# Designing a nanobody against a DUF1450 protein

The target was a DUF1450 domain-containing protein from a Bacillota bacterium.

Target sequence: MEVLFCRENLAMMGREALEKLMQIDNSPLRIQEVKCIIACSECATHHIARFNGQLVVAETAAELVKEILTLAGLDKN

Starting nanobody, numbered sequentially: QVQLQESGGGLVQAGGSLRLSCTVSGRTSSRYTNGWFRQAAGKGREFVAAMWSSGDRAYHTDSVKGRFTISKDSAKNTMYLQMNSLKPEDTAVYYCAHGEGRAISENEETYKNWGQGTQVTVSS

Modelled complex:
């Protein structure tokens, strides 16, 4: 399972979501930072990532993390 | 518990329009995402559109972009799907969906609560 973060989005919105995902022990998630080629409003105003190529857009870092964990089947609920 | 009820489905001629409604009850959070999915006979359920509870972020799948518009009326706790320029390929059961938090994705797992569905049939 792959999670891609945009470097420009992390610079604008902070690194909290990436750092929280990186702290998961024995995680099946492969977390990478890539250069964002698209300078869009999501990159400047929202937290974004790709989970297995699918775009996820969230208003907060916590909501992005929760959503990625849900998609990965790593939430306990 | 969040409960969802769709209405507004029916039979319509190709090129026609319908507006689907979804009434949401039992919600305890101001931070949520509502969406529409559809399922044609013999196929999997597919994403149509979604929006955040604030109404300032909406996303439509490419096949409906420009024809369908998701919207809401916060005073009525109601979400809408305006469907214009309908095609026979749009024939499906349409489901409204509700997920916790302001996060949009096309995956069904994002959405924990679902309505019963309303049939839309588009004849040629």
């Amino acid at each position: 399972m792959e999670v891609l973060f945009c470097r420009e989005n992390l610079a604008m919105m902070g690194r909290e979501a990436l750092e929280k995902l990186m702290q998961i022990d024995n995680s099946p998630l492969r977390i990478q930072e890539v250069k964002c080629i698209i300078a869009c409003s999501e990159c400047a105003t929202h937290h974004i990532a790709r989970f297995n190529g699918q775009l996820v857009v969230a208003e907060t870092a916590a909501e992005l993390v929760k959503e990625i964990l849900t998609l990965a089947g790593l939430d306990k609920n | 518990q969040v409960q969802l009820q769709e209405s507004g489905g029916g039979l319509v001629q190709a090129g026609g329009s319908l507006r689907l409604s979804c009434t949401v009850s039992g919600r305890t959070s101001s931070r949520y995402t509502n969406g529409w999915f559809r399922q044609a006979a013999g196929k999997g359920r597919e994403f149509v559109a979604a929006m955040w509870s604030s109404g300032d972020r909406a996303y439509h799948t490419d096949s409906v972009k420009g024809r369908f518009t998701i919207s809401k009326d916060s005073a009525k706790n109601t979400m809408y799907l305006q469907m214009n320029s309908l095609k026979p390929e749009d024939t499906a059961v349409y489901y409204c969906a509700h997920g916790e938090g302001r996060a949009i994705s096309e995956n069904e797992e994002t959405y924990k609560n679902w309505g019963q569905g309303t049939q839309v049939t588009v004849s040629s």

All structures and changes in binding described here were predicted by computer, and none was measured.

## CDR3 and the target's acidic helix

The first step was R102P, in CDR3. The binder's Arg102 had lain against target Glu59, forming a salt bridge and a backbone-to-backbone hydrogen bond with it, and its backbone also bonded to Glu63. The replacement was predicted to impair binding. Proline merely rested against target Glu63, and salt bridges to Glu42 and Lys66 disappeared, though new contacts formed at Leu55 and His46. Proline has neither a charge nor a backbone NH, and it restricts the loop's shape, which probably explained the loss.

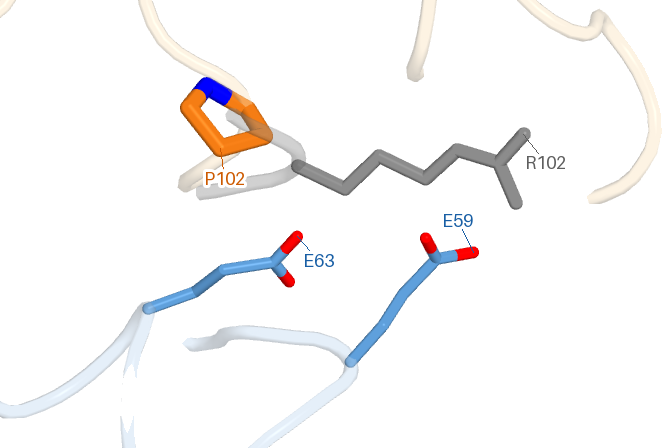
R102P beside target Glu59 and Glu63, with the old side chain in gray, the new one in orange and target residues in blue. Here and below, any dashes link polar atoms that lie close in one sampled model; the description keeps to bonds found in a majority of the models.

Step two, again from the starting baseline, was G99R, at a CDR3 glycine with no lasting target contact. The variant ranked far lower, and the model could not place it reliably. Arginine might seem suited to an acidic surface, and the contacts did not explain the result.

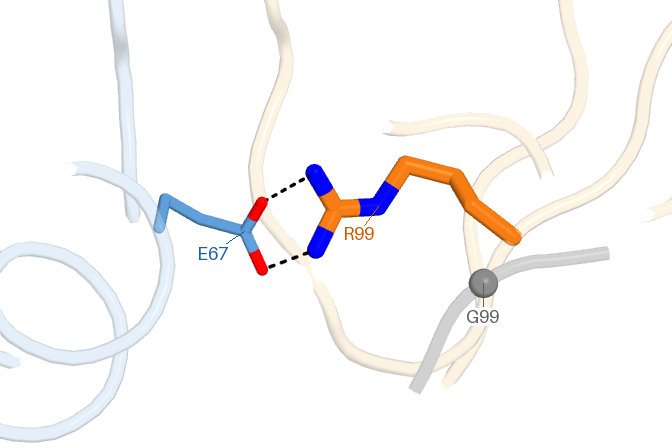
G99R shown with target Glu67.

Step three combined E100R, A103V and S105N in CDR3. The binder's Glu100 had formed a salt bridge with target Lys66, Ala103 had leaned on Glu67, and Ser105 had grazed Gln54, Leu55, Val56, Glu67 and Leu71. The modelled interaction got weaker. Val103 met target Ala58, Glu63 and Glu67, and Asn105 touched Val56 and hydrogen-bonded to Glu67, but Arg100 found no steady partner. Reversing the charge opposite Lys66 may have hurt, though no replacement was isolated.

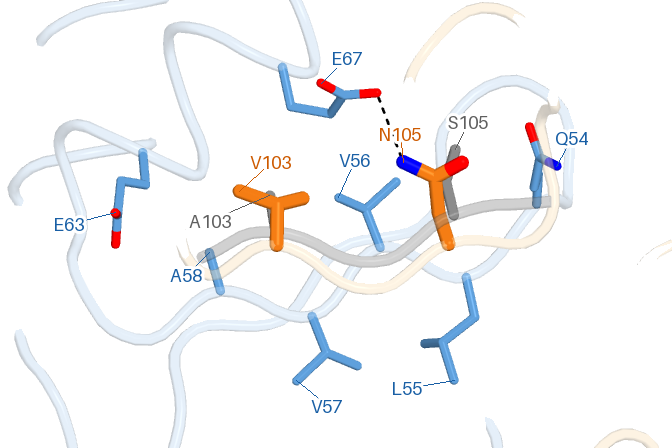
A103V and S105N with target Gln54 through Ala58, Glu63 and Glu67.

## The target's strand and its flanks

Step four made W52R, E100W and I104W. In CDR2, Trp52 had covered target His46, Val57, Ala58 and Glu59. In CDR3, Glu100 had paired with target Lys66, and the backbone of Ile104 with that of Val57, in a strand. Binding was predicted to be severely impaired, and no dependable complex emerged. Removing an aromatic ring, losing a salt bridge and adding bulk beside the strand could each have contributed.

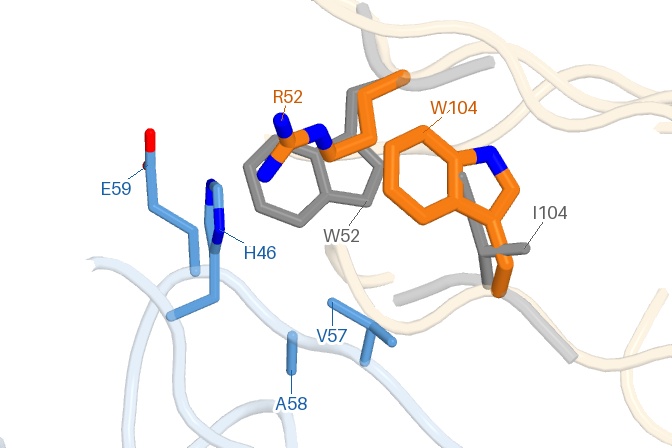
W52R and I104W, laid onto the earlier design's pose, with target His46, Val57, Ala58 and Glu59.

In step five, E106D shortened a CDR3 side chain that had only brushed target Gln54. The modelled interaction became much weaker, and the binding position was left uncertain. Nothing in the contacts accounted for so large an effect from so conservative a replacement.

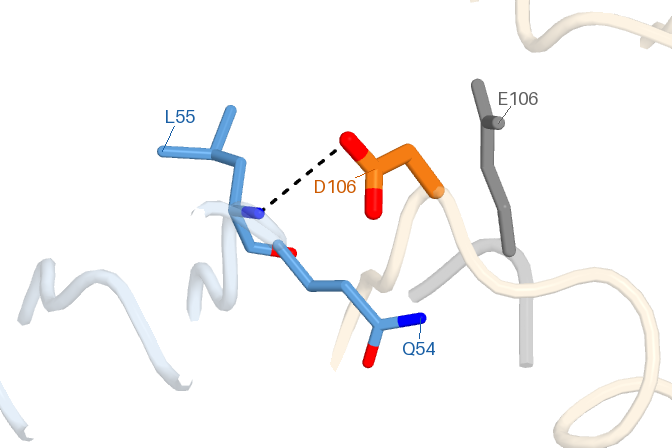
E106D near target Gln54 and Leu55.

R57I, G101V and A103S made up step six. Arg57 of CDR2 had lain against target Glu42 in a salt bridge, while in CDR3 Gly101 had skimmed Glu63 and Ala103 had rested on Glu67. This design ranked far below the baseline and had no trustworthy placement. Isoleucine could not pair with an acid, and valine may have stiffened the loop, but the effects could not be separated.

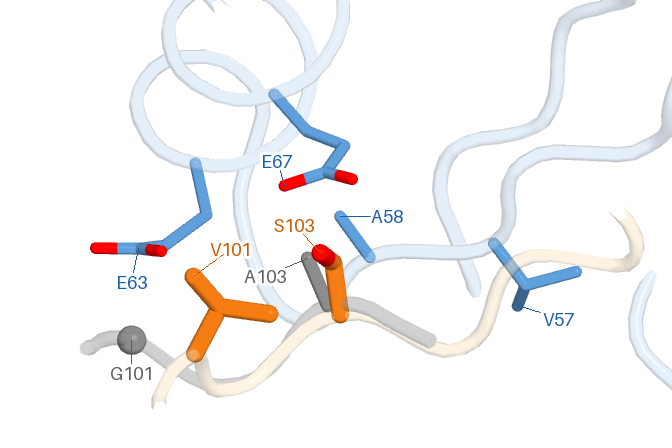
A103S and G101V with target Val57, Ala58, Glu63 and Glu67.

Step seven introduced S105W, N107Y and T110K in CDR3. The binder's Ser105 had lightly touched the target's strand and helix, Asn107 had met target Leu71, and Thr110 had sat against Glu67 and hydrogen-bonded to it. A large impairment of binding was predicted, with the complex unresolved. All the new side chains were bigger, so crowding was one possible cause.

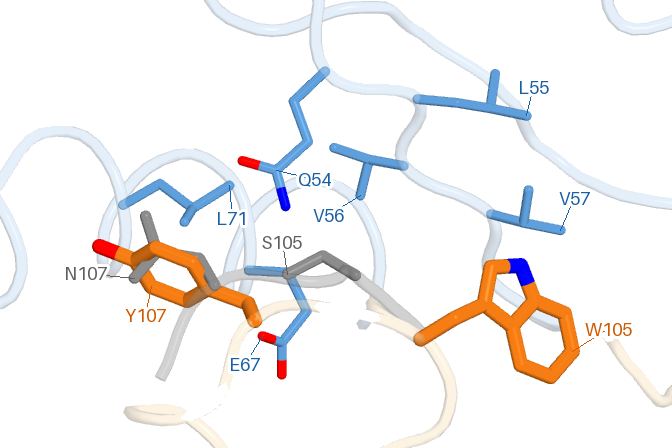
N107Y and S105W with target Gln54 through Val57, Glu67 and Leu71.

Step eight tested T110Q alone, replacing the threonine that bonded to target Glu67. The variant ranked much lower and could not be positioned with confidence. Glutamine can also donate hydrogen bonds, so the short, branched shape of threonine may have mattered, which would fit the lysine variant too.

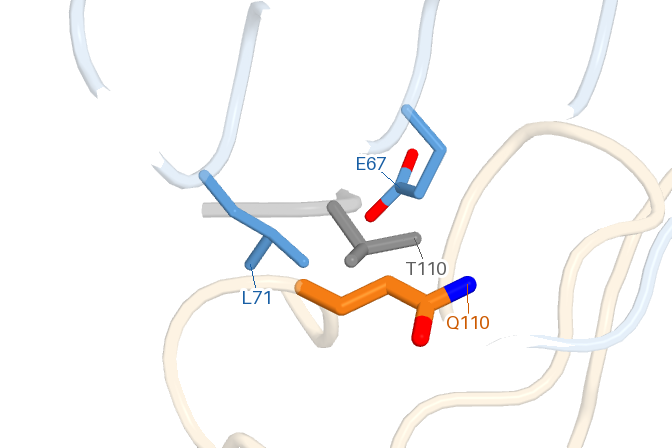
T110Q beside target Glu67 and Leu71.

Step nine joined R102P, A103V and I104L. These consecutive binder residues had engaged target Glu59 and Glu63, Glu67, and the Val57 backbone, respectively. The modelled interaction weakened sharply, leaving no reliable structure. The drop exceeded that of R102P alone, suggesting that the neighboring replacements further disturbed this stretch.

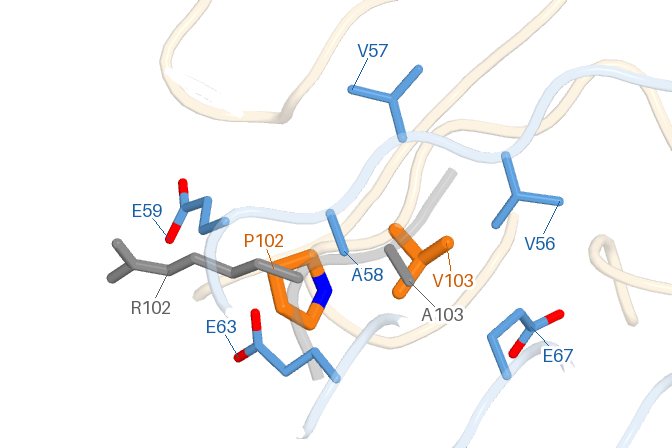
R102P and A103V with target Val56 through Glu59, Glu63 and Glu67.

Step ten took I104L by itself, at the residue whose backbone paired with target Val57. It was predicted to impair binding. Leucine kept that bond, but the nanobody shifted. Contacts appeared at target Leu55 and Glu63, while the binder's Trp52 lost Ala58 and Glu59, and its Arg31 lost a salt bridge to Glu63. Isoleucine branches close to the backbone and favors an extended chain, so it may have held the loop in better register.

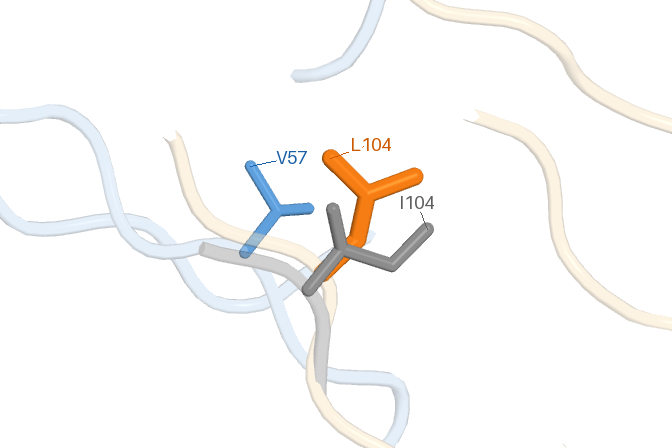
I104L next to target Val57.

## CDR2 and CDR3 at either end of the strand

Step eleven, still from the starting design, combined G55S in CDR2 with G99R and E106D in CDR3. Neither glycine had held a steady target contact, and Glu106 had only grazed target Gln54. The variant ranked higher and became the baseline, carrying all three replacements forward.

The nanobody settled into a shifted position. Its Ser55 hydrogen-bonded to target Glu59, Arg99 formed a salt bridge with Glu67, and Asp106 paired with Arg50 while lying against Leu55 and bonding to its backbone. The binder's Arg57 traded target Glu42 for Glu59 and the Thr45 backbone, and the backbone of binder Ala58 bonded to target His46. The salt bridges from binder Arg31 to Glu59 and from binder Glu100 to Lys66 were lost.

G99R and E106D had each ranked far lower alone, so their value evidently depended on context, perhaps on the shifted position. G55S was never tested alone and could not be given the credit.

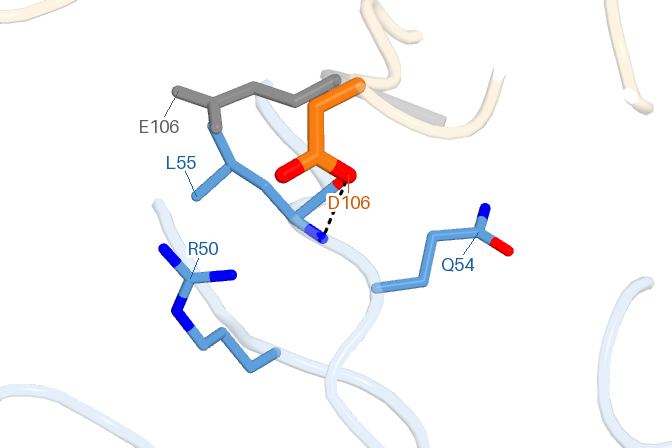
E106D with target Arg50, Gln54 and Leu55, the earlier binder laid onto the variant's pose.

Step twelve made Y59S in CDR2, where the tyrosine had spanned target Glu42, Leu55 and Val57. The modelled interaction got far weaker, with no credible arrangement of the two proteins. Serine kept a hydroxyl but lacked the ring that probably covered the hydrophobic Leu55 and Val57.

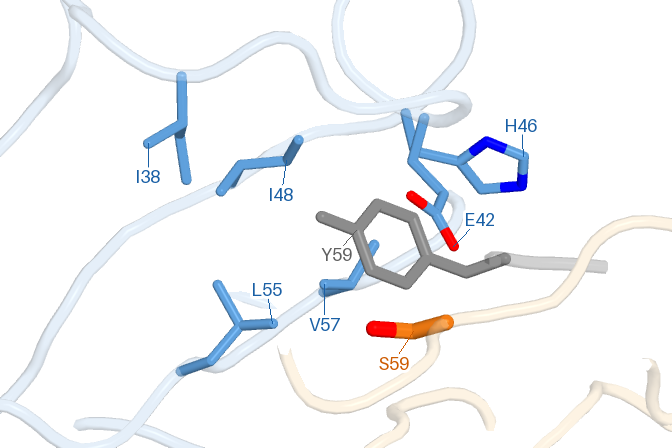
Y59S with target Ile38, Glu42, His46, Ile48, Leu55 and Val57.

Step thirteen was W52N. The binder's tryptophan had still lain across target His46, Val57, Ala58 and Glu59. The design fell far down the ranking, and its placement was uncertain. As with the earlier arginine here, loss of a broad aromatic face was a plausible reason.

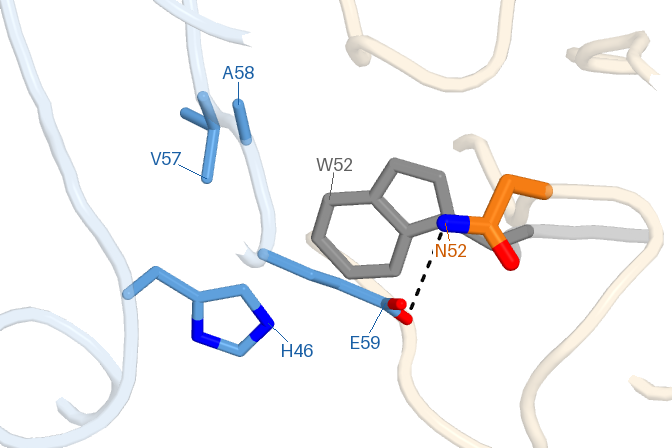
W52N with target His46, Val57, Ala58 and Glu59.

In step fourteen, R57H replaced the CDR2 arginine that bonded to the target's Thr45 backbone and lay against Glu59 in a salt bridge. This was predicted to impair binding greatly, and the model found no convincing complex. Histidine is shorter and mostly uncharged, so it probably could not serve both partners.

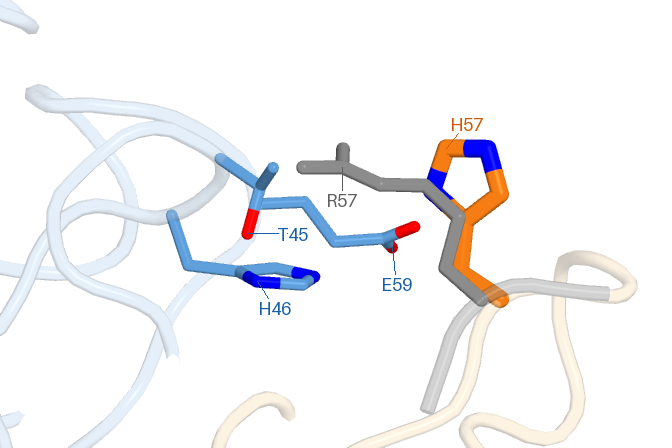
R57H beside target Thr45, His46 and Glu59.

Step fifteen, D106G, removed the binder side chain that had paired with target Arg50, touched Leu55 and bonded to its backbone. The variant ranked far lower. Glycine made a backbone-to-backbone bond with target Leu55, but hydrogen bonds elsewhere, to Glu59, His46 and Gln54, were lost. Those distant losses suggested that aspartate had helped to seat the whole nanobody.

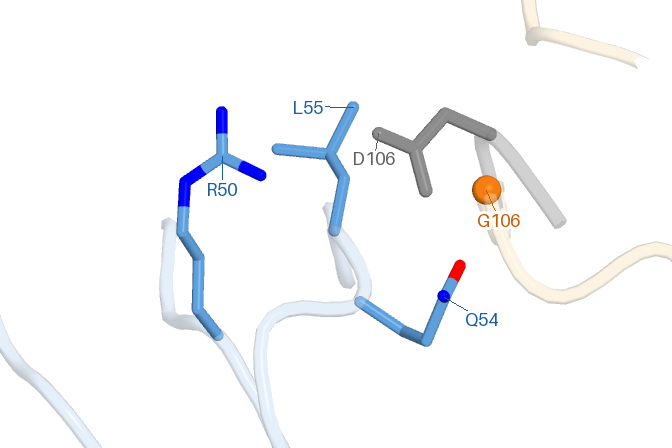
D106G with target Arg50, Gln54 and Leu55.

## Around the target's His46 and Gln54

Step sixteen tried W52Y, at the CDR2 tryptophan covering target His46, Val57, Ala58 and Glu59. The modelled interaction got stronger, and this design became the baseline. Tyrosine no longer met Val57, but stayed against the others and added a hydrogen bond to His46. It probably suited the site by combining an aromatic face with a well-placed polar group. The binder's Asp106 lost its salt bridge to target Arg50, so that pairing appeared dispensable.

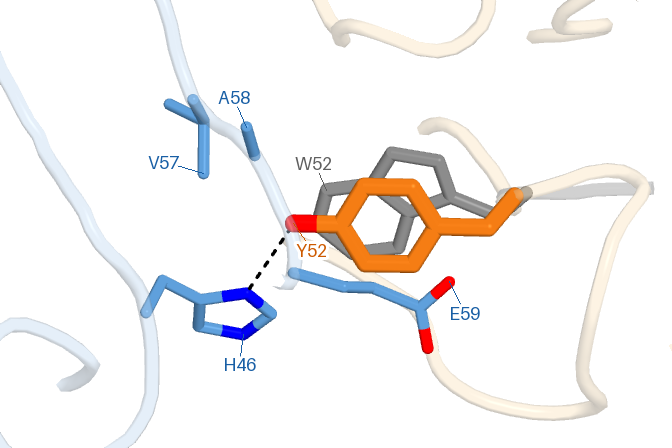
W52Y with target His46, Val57, Ala58 and Glu59.

Step seventeen brought together Y59R, R102V and D106V. The binder's Tyr59 had contacted target Cys40, Glu42, His46, Leu55 and Val57, Arg102 had rested on Glu63, and Asp106 had touched Leu55 and bonded to its backbone. The design ranked far beneath the baseline, without a dependable binding position. Each site had been sensitive to a single replacement before, so none could be singled out.

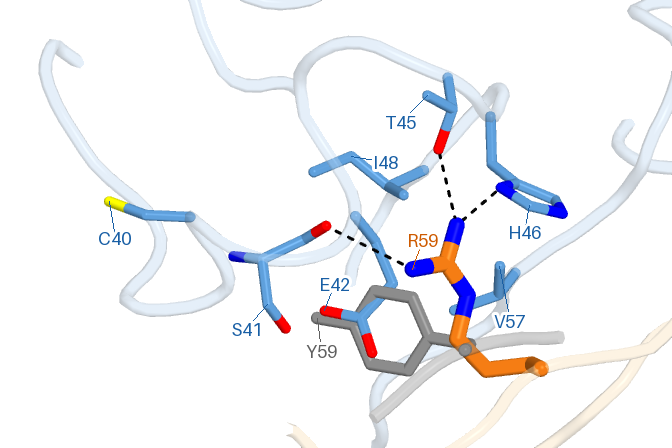
Y59R with target Cys40, Ser41, Glu42, Thr45, His46, Ile48 and Val57.

Step eighteen applied R102P to the current baseline, where the binder's Arg102 simply lay against target Glu63. Binding was predicted to be strongly impaired, and the complex could not be modelled reliably. With no salt bridge at this position left to lose, proline's constraint on the backbone seemed the likeliest thread linking its variants.

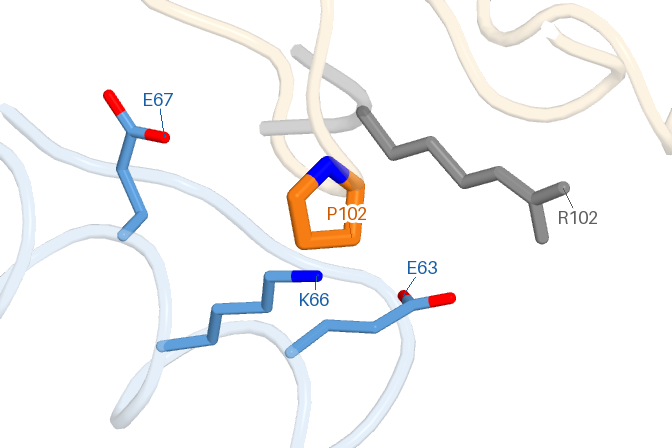
R102P with target Glu63, Lys66 and Glu67.

Step nineteen was S105N, at a CDR3 serine that had made only glancing contact with target Gln54 and Leu55. The variant ranked higher and became the baseline. Asn105 hydrogen-bonded to target Gln54, while the binder's Asn107 gave up its own bond to that residue. The longer amide may have offered better geometry. In step three it had bonded to target Glu67 instead, among different replacements, so its benefit may have been specific to this background.

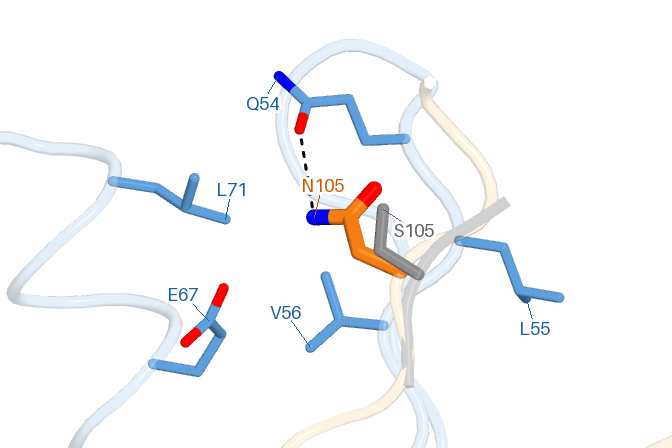
S105N with target Gln54, Leu55, Val56, Glu67 and Leu71.

## The interface as a whole

The best design carried W52Y, G55S, G99R, S105N and E106D. It ranked far higher than the start, and its interface was predicted with confidence.

Final sequence: QVQLQESGGGLVQAGGSLRLSCTVSGRTSSRYTNGWFRQAAGKGREFVAAMYSSSDRAYHTDSVKGRFTISKDSAKNTMYLQMNSLKPEDTAVYYCAHREGRAINDNEETYKNWGQGTQVTVSS

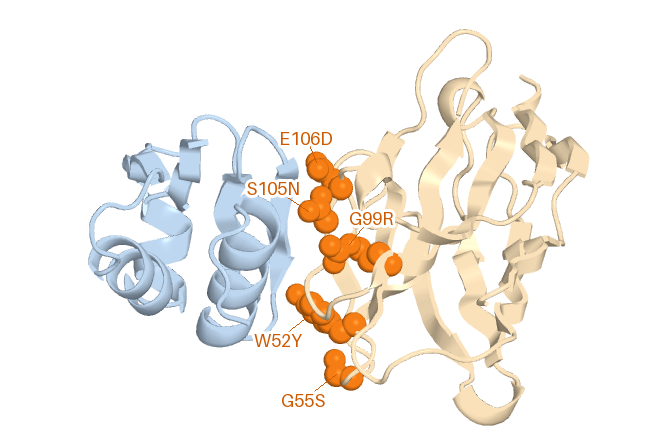
The final complex, with the target in pale blue, the binder in pale orange and side chains that differ from the start as orange spheres.

In CDR2, the predictions favored aromatic rings: Tyr52 against target His46, Ala58 and Glu59, with a hydrogen bond to His46, and Tyr59 over Glu42, His46, Leu55 and Val57. They also favored donors around target Glu59, supplied by the binder's Ser54, Ser55 and long, charged Arg57. Framework His60 and Lys65 engaged target Glu42, though neither was varied.

In CDR3, they favored backbone pairing with the target's strand at Val57 and Leu55, through a branched Ile104 and a short, polar Asp106, with the amide of Asn105 reaching Gln54. On the target's helix, binder Arg99 met Glu67, while Arg102 and the CDR1 residue Arg31 met Glu63. Arg99 and Asp106 were favored only when introduced together with Ser55.

The predictions disfavored proline at binder position 102, non-aromatic residues at 52 and 59, histidine at 57, leucine at 104, glycine at 106 and, in the starting design, longer side chains at 110. Above all, they favored residues that fitted the position the nanobody had adopted, since the same replacement could rank lower alone and higher in company.